A threonine at the end of a helix, followed by a pair of glycines, marked the middle of the site on the target, a core-binding (CB) domain-containing protein from Aphanomyces astaci, possibly represented here by just one domain. The binder was an antibody Fv. All structures and binding effects described here were inferred by computation, not observed.

Target sequence: MAPATILQRQDTSLEDIIDSCLADSTKERYESGLRQIIKWIHVTGGTHLLKDDGTVDLRVFQYDNFVQFIVWVYQHTPVKVGTMSGYRAALRWYYKLEDVAMPVEYEI

Starting Fv: VH: EVQLVQSGAEVKKPGSSVKVSCKASGYTFNYSVINWVRQAPGQGLEWMGEISLFFDKTFYAQKFQGRVTITADKSTSTAYMELSSLRSEDTAVYYCARRDPSVENYGVMQYWGQGTTVTVSS VL: DIQMTQSPSSLSASVGDRVTITCRISENSIYYTAWYQQKPGKAPKLLIYAADNLADGVPSRFSGSGSGTDFTLTISSLQPEDFATYYCQHSRYETRTFGQGTKLEIK

The predicted pose of the binder on its target:
Amino acid sequence: MAPATILQRQDTSLEDIIDSCLADSTKERYESGLRQIIKWIHVTGGTHLLKDDGTVDLRVFQYDNFVQFIVWVYQHTPVKVGTMSGYRAALRWYYKLEDVAMPVEYEI
Amino acid sequence: EVQLVQSGAEVKKPGSSVKVSCKASGYTFNYSVINWVRQAPGQGLEWMGEISLFFDKTFYAQKFQGRVTITADKSTSTAYMELSSLRSEDTAVYYCARRDPSVENYGVMQYWGQGTTVTVSS
Amino acid sequence: DIQMTQSPSSLSASVGDRVTITCRISENSIYYTAWYQQKPGKAPKLLIYAADNLADGVPSRFSGSGSGTDFTLTISSLQPEDFATYYCQHSRYETRTFGQGTKLEIK
């Protein structure tokens, strides 16, 4: 995780500072969602779905795995609908970050 | 409460096989990851492999690849470890261990069976 | 395979001492490290998970630290019941590796 904003303070506007904080907050929410998926993978023994660096391997992780995760969360936690859509958003962000085309199945 | 109960002690001849059972109770077996760890007399812990019941996947330590087979029977909530081509150095206590279903423990080996002593002697 | 080296292999200490056991991993740790205590004739007991989290029911005198390749188990004030062998364990991808153990003897 990059440290909270280490910018040249003389050149930084208030708007830039606010935008950086908002971007960091959004990034943190997506990273939190990915951490939950990774924890599920460890609990269930799905380490074949991870890269050597411990991140999700999007070449192996398929939509069926996401559905398995969602069903598992629903069965083992008191989740709300908003929480479930947050996990999809985190994965969409991660697909973009890794420059991997997101499977169309996620659109349903 | 979570319990792992293993089969009893075994005495085996070199070249034979042993199959140790590990019966689970007090939790959902189908989400379990069952690990097998052995300990020779006076020696340290040695991970042999694991089975993910959720994914139906097995993973083996390189040292035991080709000699160990880990299986499970979901209908009886029992995992098995079979070690073939036994040698005297396979004399050890064999443990099954389960990952905690809580994600907060990151899937470490929280629950352990009582151990099964396997003695290989000519 | 990942090599794990615990130091020291054995240790003698007195009640009340601060004890430190280290674990070094041959490659950078990408996954979580755990610590176990084992007393003679018994199965191992989890002490620390994810390098620095105390397992339920473990006394607060136990603590863990470290990242990357170097990890430490500390007992802040050694008690007579802490006589045992301690193992670090590293999980990487599809493998788990135990250190060779550290036997702690109370003087």

Numbering is sequential along each chain. The prefixes H: and L: mark the antibody's heavy and light chains, and unprefixed residues belong to the target.

The threonine was Thr44. At the outset, CDR-H2 covered it and the adjoining Gly45–Gly46 turn, CDR-H1 reached Gln75 and His76 on another helix, CDR-H3 lay along Lys39, His42 and Val43, and the light chain approached the stretch from Thr47 to Gly54. Each step altered the best design so far, the incumbent, and was judged against it.

For H:S52F/L:E94T, predicted binding was far lower, with no reliable pose. H:Ser52, in CDR-H2, had hydrogen-bonded to the Thr44 backbone and rested against Gly45, whereas L:Glu94, in CDR-L3, only grazed Thr47. Phenylalanine has no hydroxyl and probably needed more room than the turn allowed.

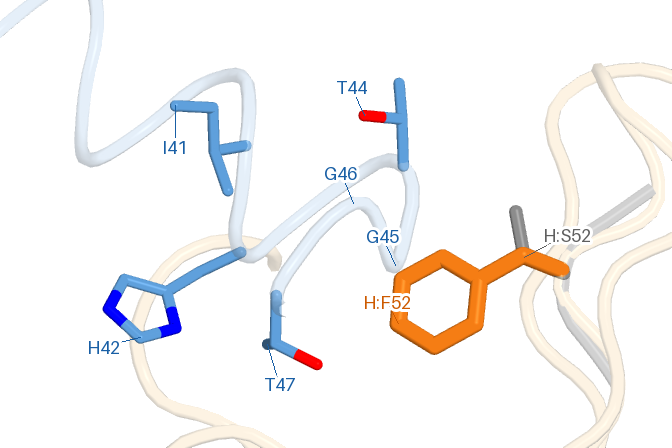
H:S52F laid onto the starting pose near Thr44, Gly45 and Gly46, with the old side chain gray, the new one orange and target residues blue. Throughout, dashed lines are the polar contacts of just the one model drawn; the text counts only contacts that most of the models share.

The H:S52L/H:V103I variant was predicted to be a far worse binder than the incumbent and could not be placed confidently. Leucine likewise removed the serine hydroxyl. Isoleucine enlarged a CDR-H3 side chain that had fitted against Lys39, Val43 and Trp72, so crowding was possible at either position.

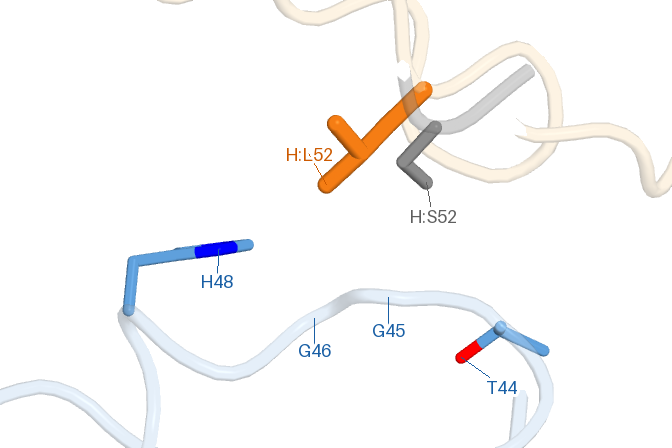
H:S52L with Thr44, Gly45, Gly46 and His48.

H:S52L/L:Y32L was evaluated next. It was expected to bind far more weakly, again without a dependable pose. L:Tyr32, in CDR-L1, had made no lasting target contact. Similar losses with different accompanying replacements suggested that H:Ser52 itself was needed, as a small polar group able to approach the target's backbone.

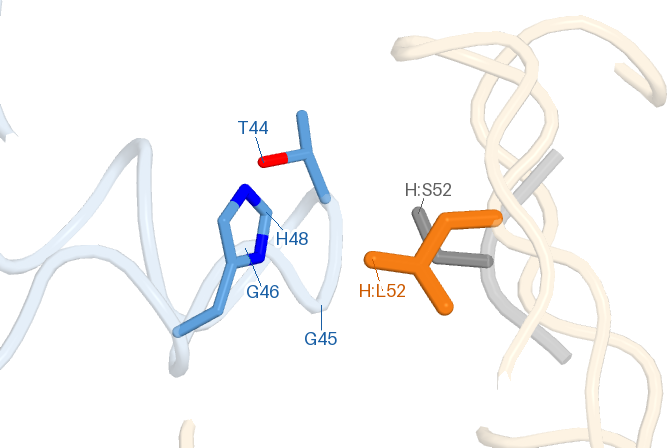
H:S52L beside Thr44, the Gly45–Gly46 turn and His48.

For H:Y31L/L:I30R, computed binding was lower and the pose uncertain. H:Tyr31, in CDR-H1, had hydrogen-bonded to Gln75 and leaned on His76, and a leucine side chain could not supply that bond. In CDR-L1, a long, charged arginine replaced an isoleucine that had lain against Asp53 and Gly54. Either could have contributed.

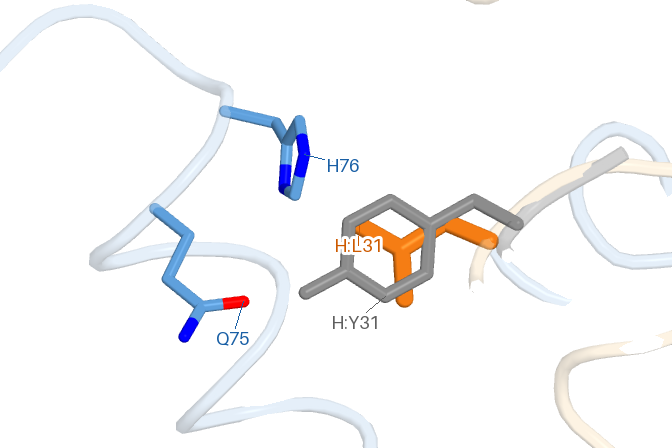
H:Y31L with Gln75 and His76.

The H:S102D/L:Y93K variant was a better predicted binder and became the incumbent. In CDR-L3, L:Lys93 kept the tyrosine's main-chain hydrogen bond to Thr47 and added one to the Leu50 backbone. A flexible, positive side chain plausibly suited a loop carrying Asp52 and Asp53. In CDR-H3, H:Ser102 had brushed Val43, while the aspartate made no steady contact. The gain, which belonged to the pair, came even though H:Val103 lost its packing against Lys39 and Trp72, and H:Tyr106 its packing against Lys39.

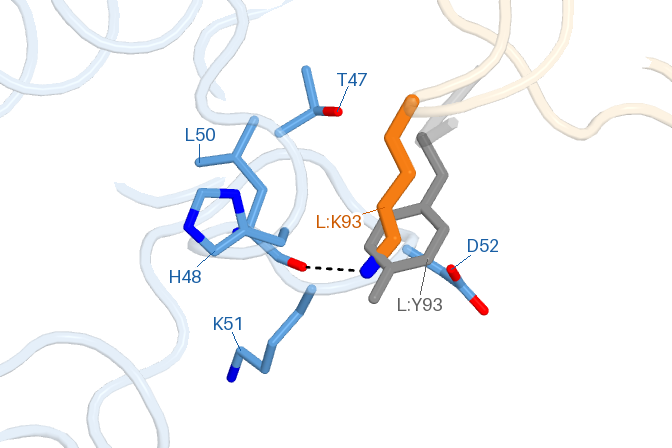
L:Y93K with Thr47, Leu50, Lys51 and Asp52.

H:F54L/H:F59M, both in CDR-H2, was modelled to bind about as strongly as the incumbent, which stayed in place. Leucine preserved the phenylalanine's packing on Trp40 and Thr44 but lost Gln68, while H:Tyr31 gained contact with Trp72. H:Phe59 had only skimmed Gly45 and Thr47, and methionine skimmed just Thr47. An aromatic ring appeared dispensable at both positions.

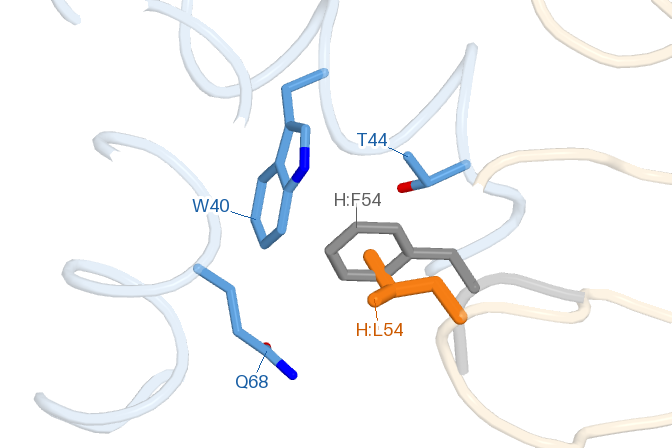
H:F54L with Trp40, Thr44 and Gln68.

For H:F55Y/H:F59Y, predicted binding fell sharply, and no trustworthy pose emerged. Each replacement merely added a hydroxyl. H:Phe55, however, had nestled among Trp40, Thr44, Gly45, Gly46, His48 and Leu49, where a hydroxyl might clash or be buried without a partner. The peripheral H:F59Y could not be cleared of blame.

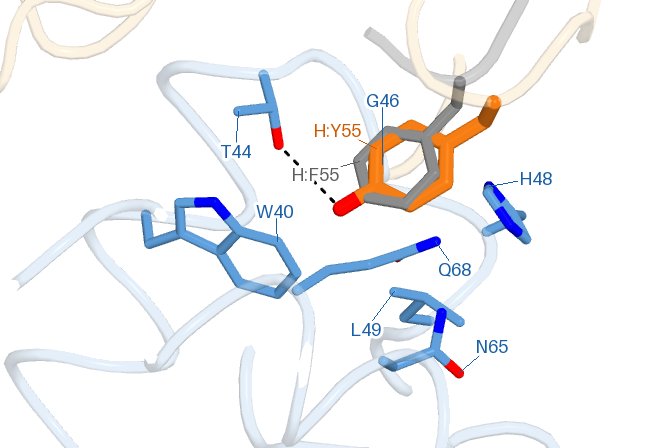
H:F55Y among Trp40, Thr44, Gly46, His48, Leu49, Asn65 and Gln68.

The H:Y31H/H:V33R variant was computed to be a far worse binder, with no settled pose. Histidine is shorter than tyrosine and may have fallen short of Gln75. H:Val33, also in CDR-H1, had sat directly on Thr44, where a large, charged arginine would probably be hard to accommodate.

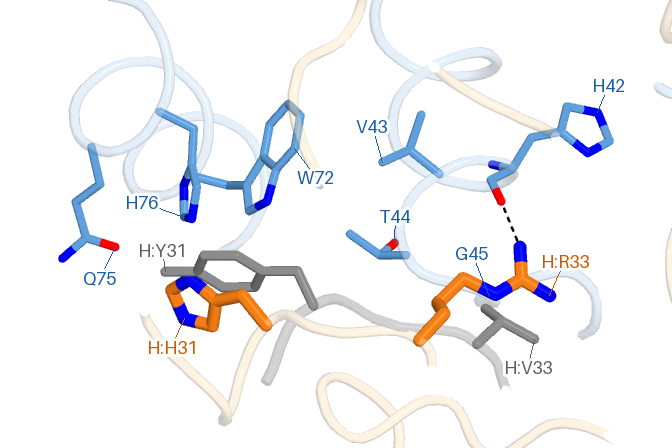
H:V33R and H:Y31H with Val43, Thr44, Trp72, Gln75 and His76.

H:F54K/H:F59Y was predicted to bind far more weakly than the incumbent and also lacked a credible pose. Lysine brought a charge to a position that had made largely nonpolar contact with Trp40 and Thr44, a likely penalty. Yet H:F59Y had now appeared in both this loss and an earlier one, leaving it a competing explanation.

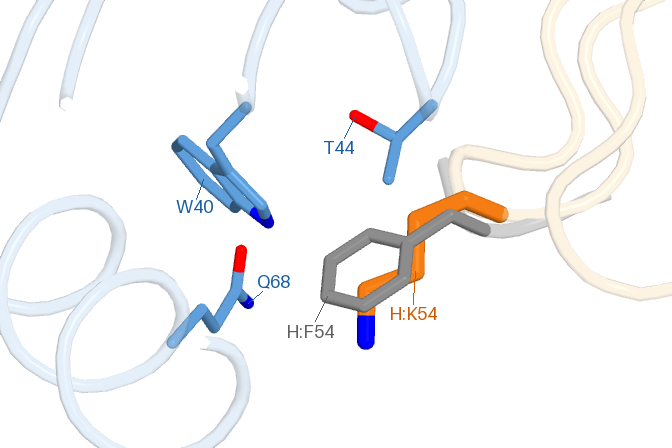
H:F54K with Trp40, Thr44 and Gln68.

For H:F54L/H:Y106L, modelled binding was higher, and both replacements were carried forward. H:Leu54 again held Trp40 and Thr44 without Gln68, and H:Leu106, in CDR-H3, packed on His42 as the tyrosine had. H:Tyr31 gained Thr44 and Trp72, while L:Lys93 lost its main-chain bond to Thr47. The smaller side chains may have let the heavy chain settle closer. Since H:F54L had been neutral alongside H:F59M, H:Y106L possibly made the difference, but neither was tested alone.

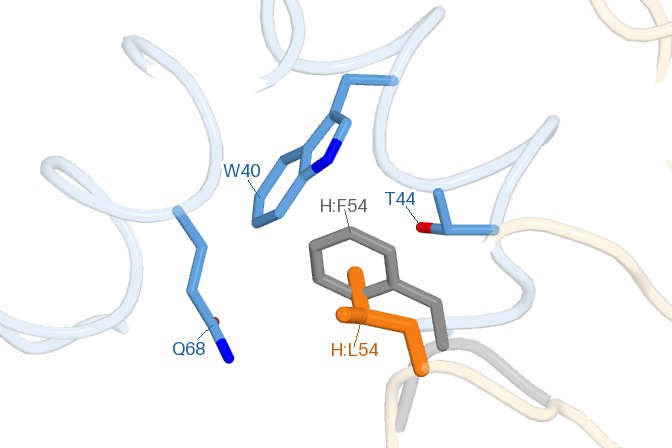
H:F54L against Trp40 and Thr44, with Gln68 also drawn.

The H:L54I/H:F55L variant was expected to be a far worse binder than the new incumbent, and its placement was unreliable. Both positions stayed hydrophobic, which pointed to shape. Isoleucine branches nearer the backbone than leucine and might have fitted poorly against Trp40, while leucine lacked the broad, flat face that H:Phe55 had presented to the glycine turn and its neighbours.

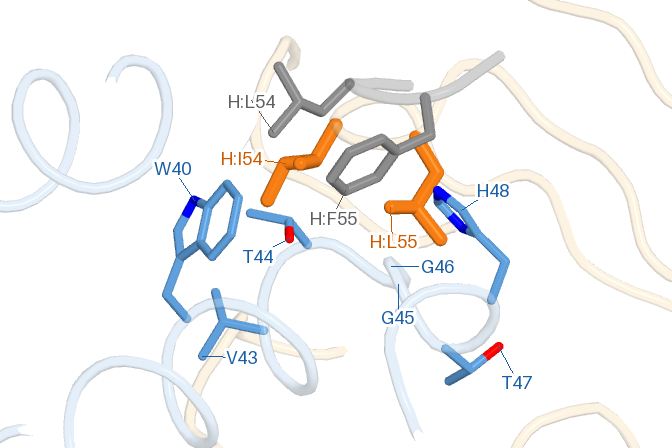
H:F55L and H:L54I laid onto the earlier design's pose, with Trp40, Thr44, Gly45, Gly46 and His48.

H:R99M/L:I30R was computed to bind more weakly. H:Arg99, in CDR-H3, had hydrogen-bonded to the His42 backbone, whereas methionine scarcely reached His42 and Val43. L:Arg30 kept the isoleucine's contact with Asp53 and added a bond to its backbone, and L:Lys93 regained its bond to Thr47. These additions may not have repaid the loss of H:Arg99, although L:I30R, present in an earlier decline too, could have carried its own cost.

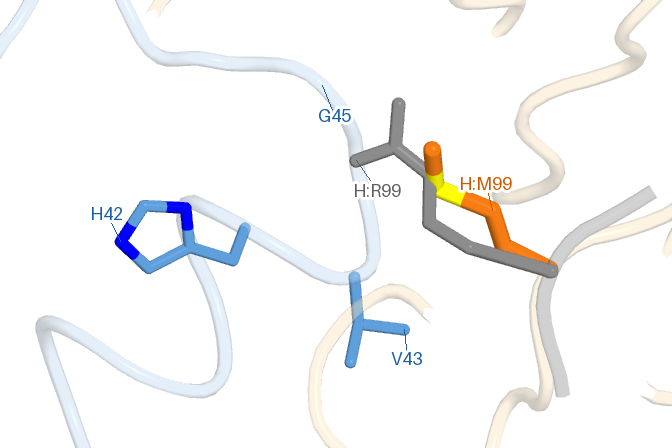
H:R99M with His42, Val43 and Gly45.

For H:V33L/L:A50M, predicted binding was much lower. H:Leu33 still rested on Thr44, and position L:50, in CDR-L2, had no steady target contact before or after, but the pose shifted. H:Phe59 gained Gly45, H:Pro101 gained Thr44, and H:Arg99 bonded to the Val43 backbone. Meanwhile H:Tyr31 lost Thr44, Trp72 and its bond to Gln75. The longer leucine may have levered CDR-H1 away, so that new contacts came at the expense of better ones.

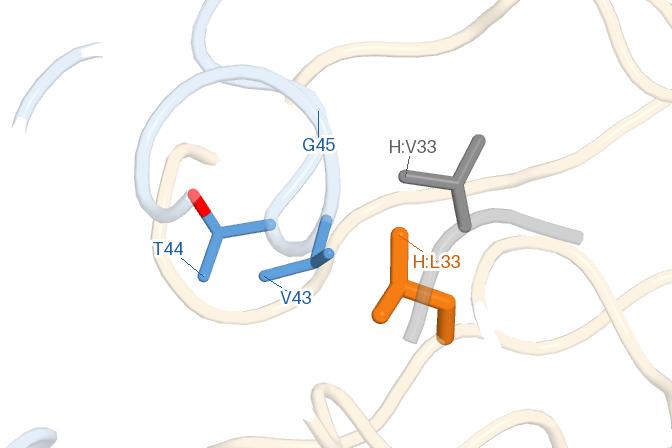
H:V33L with Val43, Thr44 and Gly45.

The H:Y31R/H:S52V variant was modelled as a far worse binder, with no convincing pose. Arginine removed a ring that by then spanned Thr44, Trp72 and His76 while bonding to Gln75. Valine, though only modestly larger than serine, could not reproduce its hydrogen bond to the Thr44 backbone. Both fitted the earlier losses at these positions.

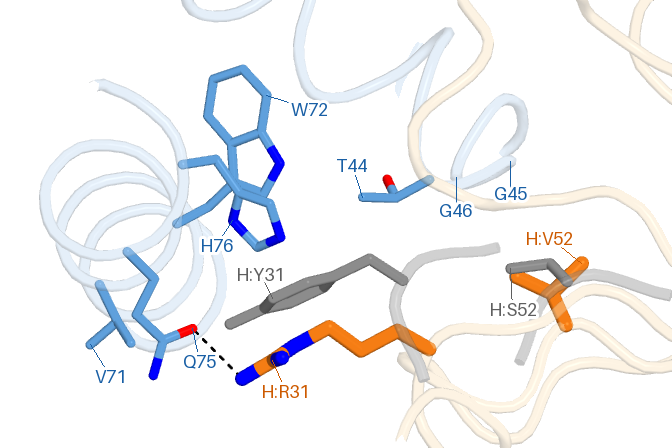
H:Y31R and H:S52V with Thr44, Gly45, Trp72, Gln75 and His76.

H:T28S/H:E104D was predicted to bind more strongly and replaced the incumbent. In CDR-H1, serine at H:28 only brushed His76, as threonine had. In CDR-H3, H:Glu104 had begun with a salt bridge to Lys39 but by this step simply packed against it. Aspartate retained that packing and added a hydrogen bond to His42. Its shorter side chain probably positioned the carboxylate better, though the two replacements were not separated.

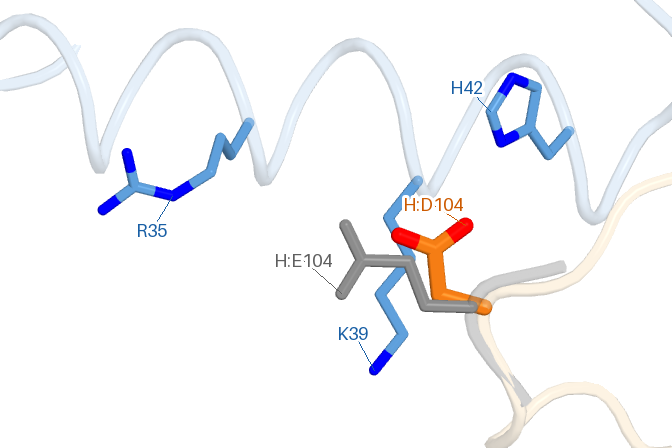
H:E104D with Arg35, Lys39 and His42.

The best design overall thus carried H:T28S/H:F54L/H:S102D/H:E104D/H:Y106L/L:Y93K. It was predicted to bind far better than the starting Fv, with moderate confidence in its interface. In this complex L:Lys93 packed on Thr47 and Leu50, bonded to the Leu50 backbone and formed a salt bridge with Asp52.

Final Fv: VH: EVQLVQSGAEVKKPGSSVKVSCKASGYSFNYSVINWVRQAPGQGLEWMGEISLLFDKTFYAQKFQGRVTITADKSTSTAYMELSSLRSEDTAVYYCARRDPDVDNLGVMQYWGQGTTVTVSS VL: DIQMTQSPSSLSASVGDRVTITCRISENSIYYTAWYQQKPGKAPKLLIYAADNLADGVPSRFSGSGSGTDFTLTISSLQPEDFATYYCQHSRKETRTFGQGTKLEIK

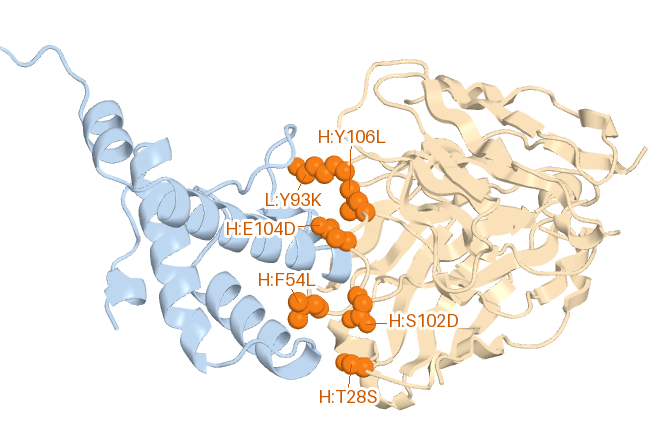
The whole final complex, with the target pale blue, the binder pale orange and side chains that differ from the start as orange spheres.

The predictions favored a close fit around Thr44 and the glycine turn: a small hydrogen-bonding serine at H:52, a compact valine at H:33, a flat, nonpolar phenylalanine at H:55, and leucine or phenylalanine at H:54 against Trp40. Tyrosine at H:31 tied this core to Trp72, Gln75 and His76. At His42 they favored arginine at H:99 for the backbone, a short acid at H:104 beside Lys39, and leucine at H:106. Toward Leu50 and Asp52 they favored lysine at L:93.

Because replacements came in pairs, each preference remained an inference. On that footing, the predictions argued against larger nonpolar residues at H:52, added bulk at H:33, charge or branching near the backbone at H:54, tyrosine at H:55 or H:59, arginine at L:30, and any loss of H:Tyr31, H:Phe55 or H:Arg99.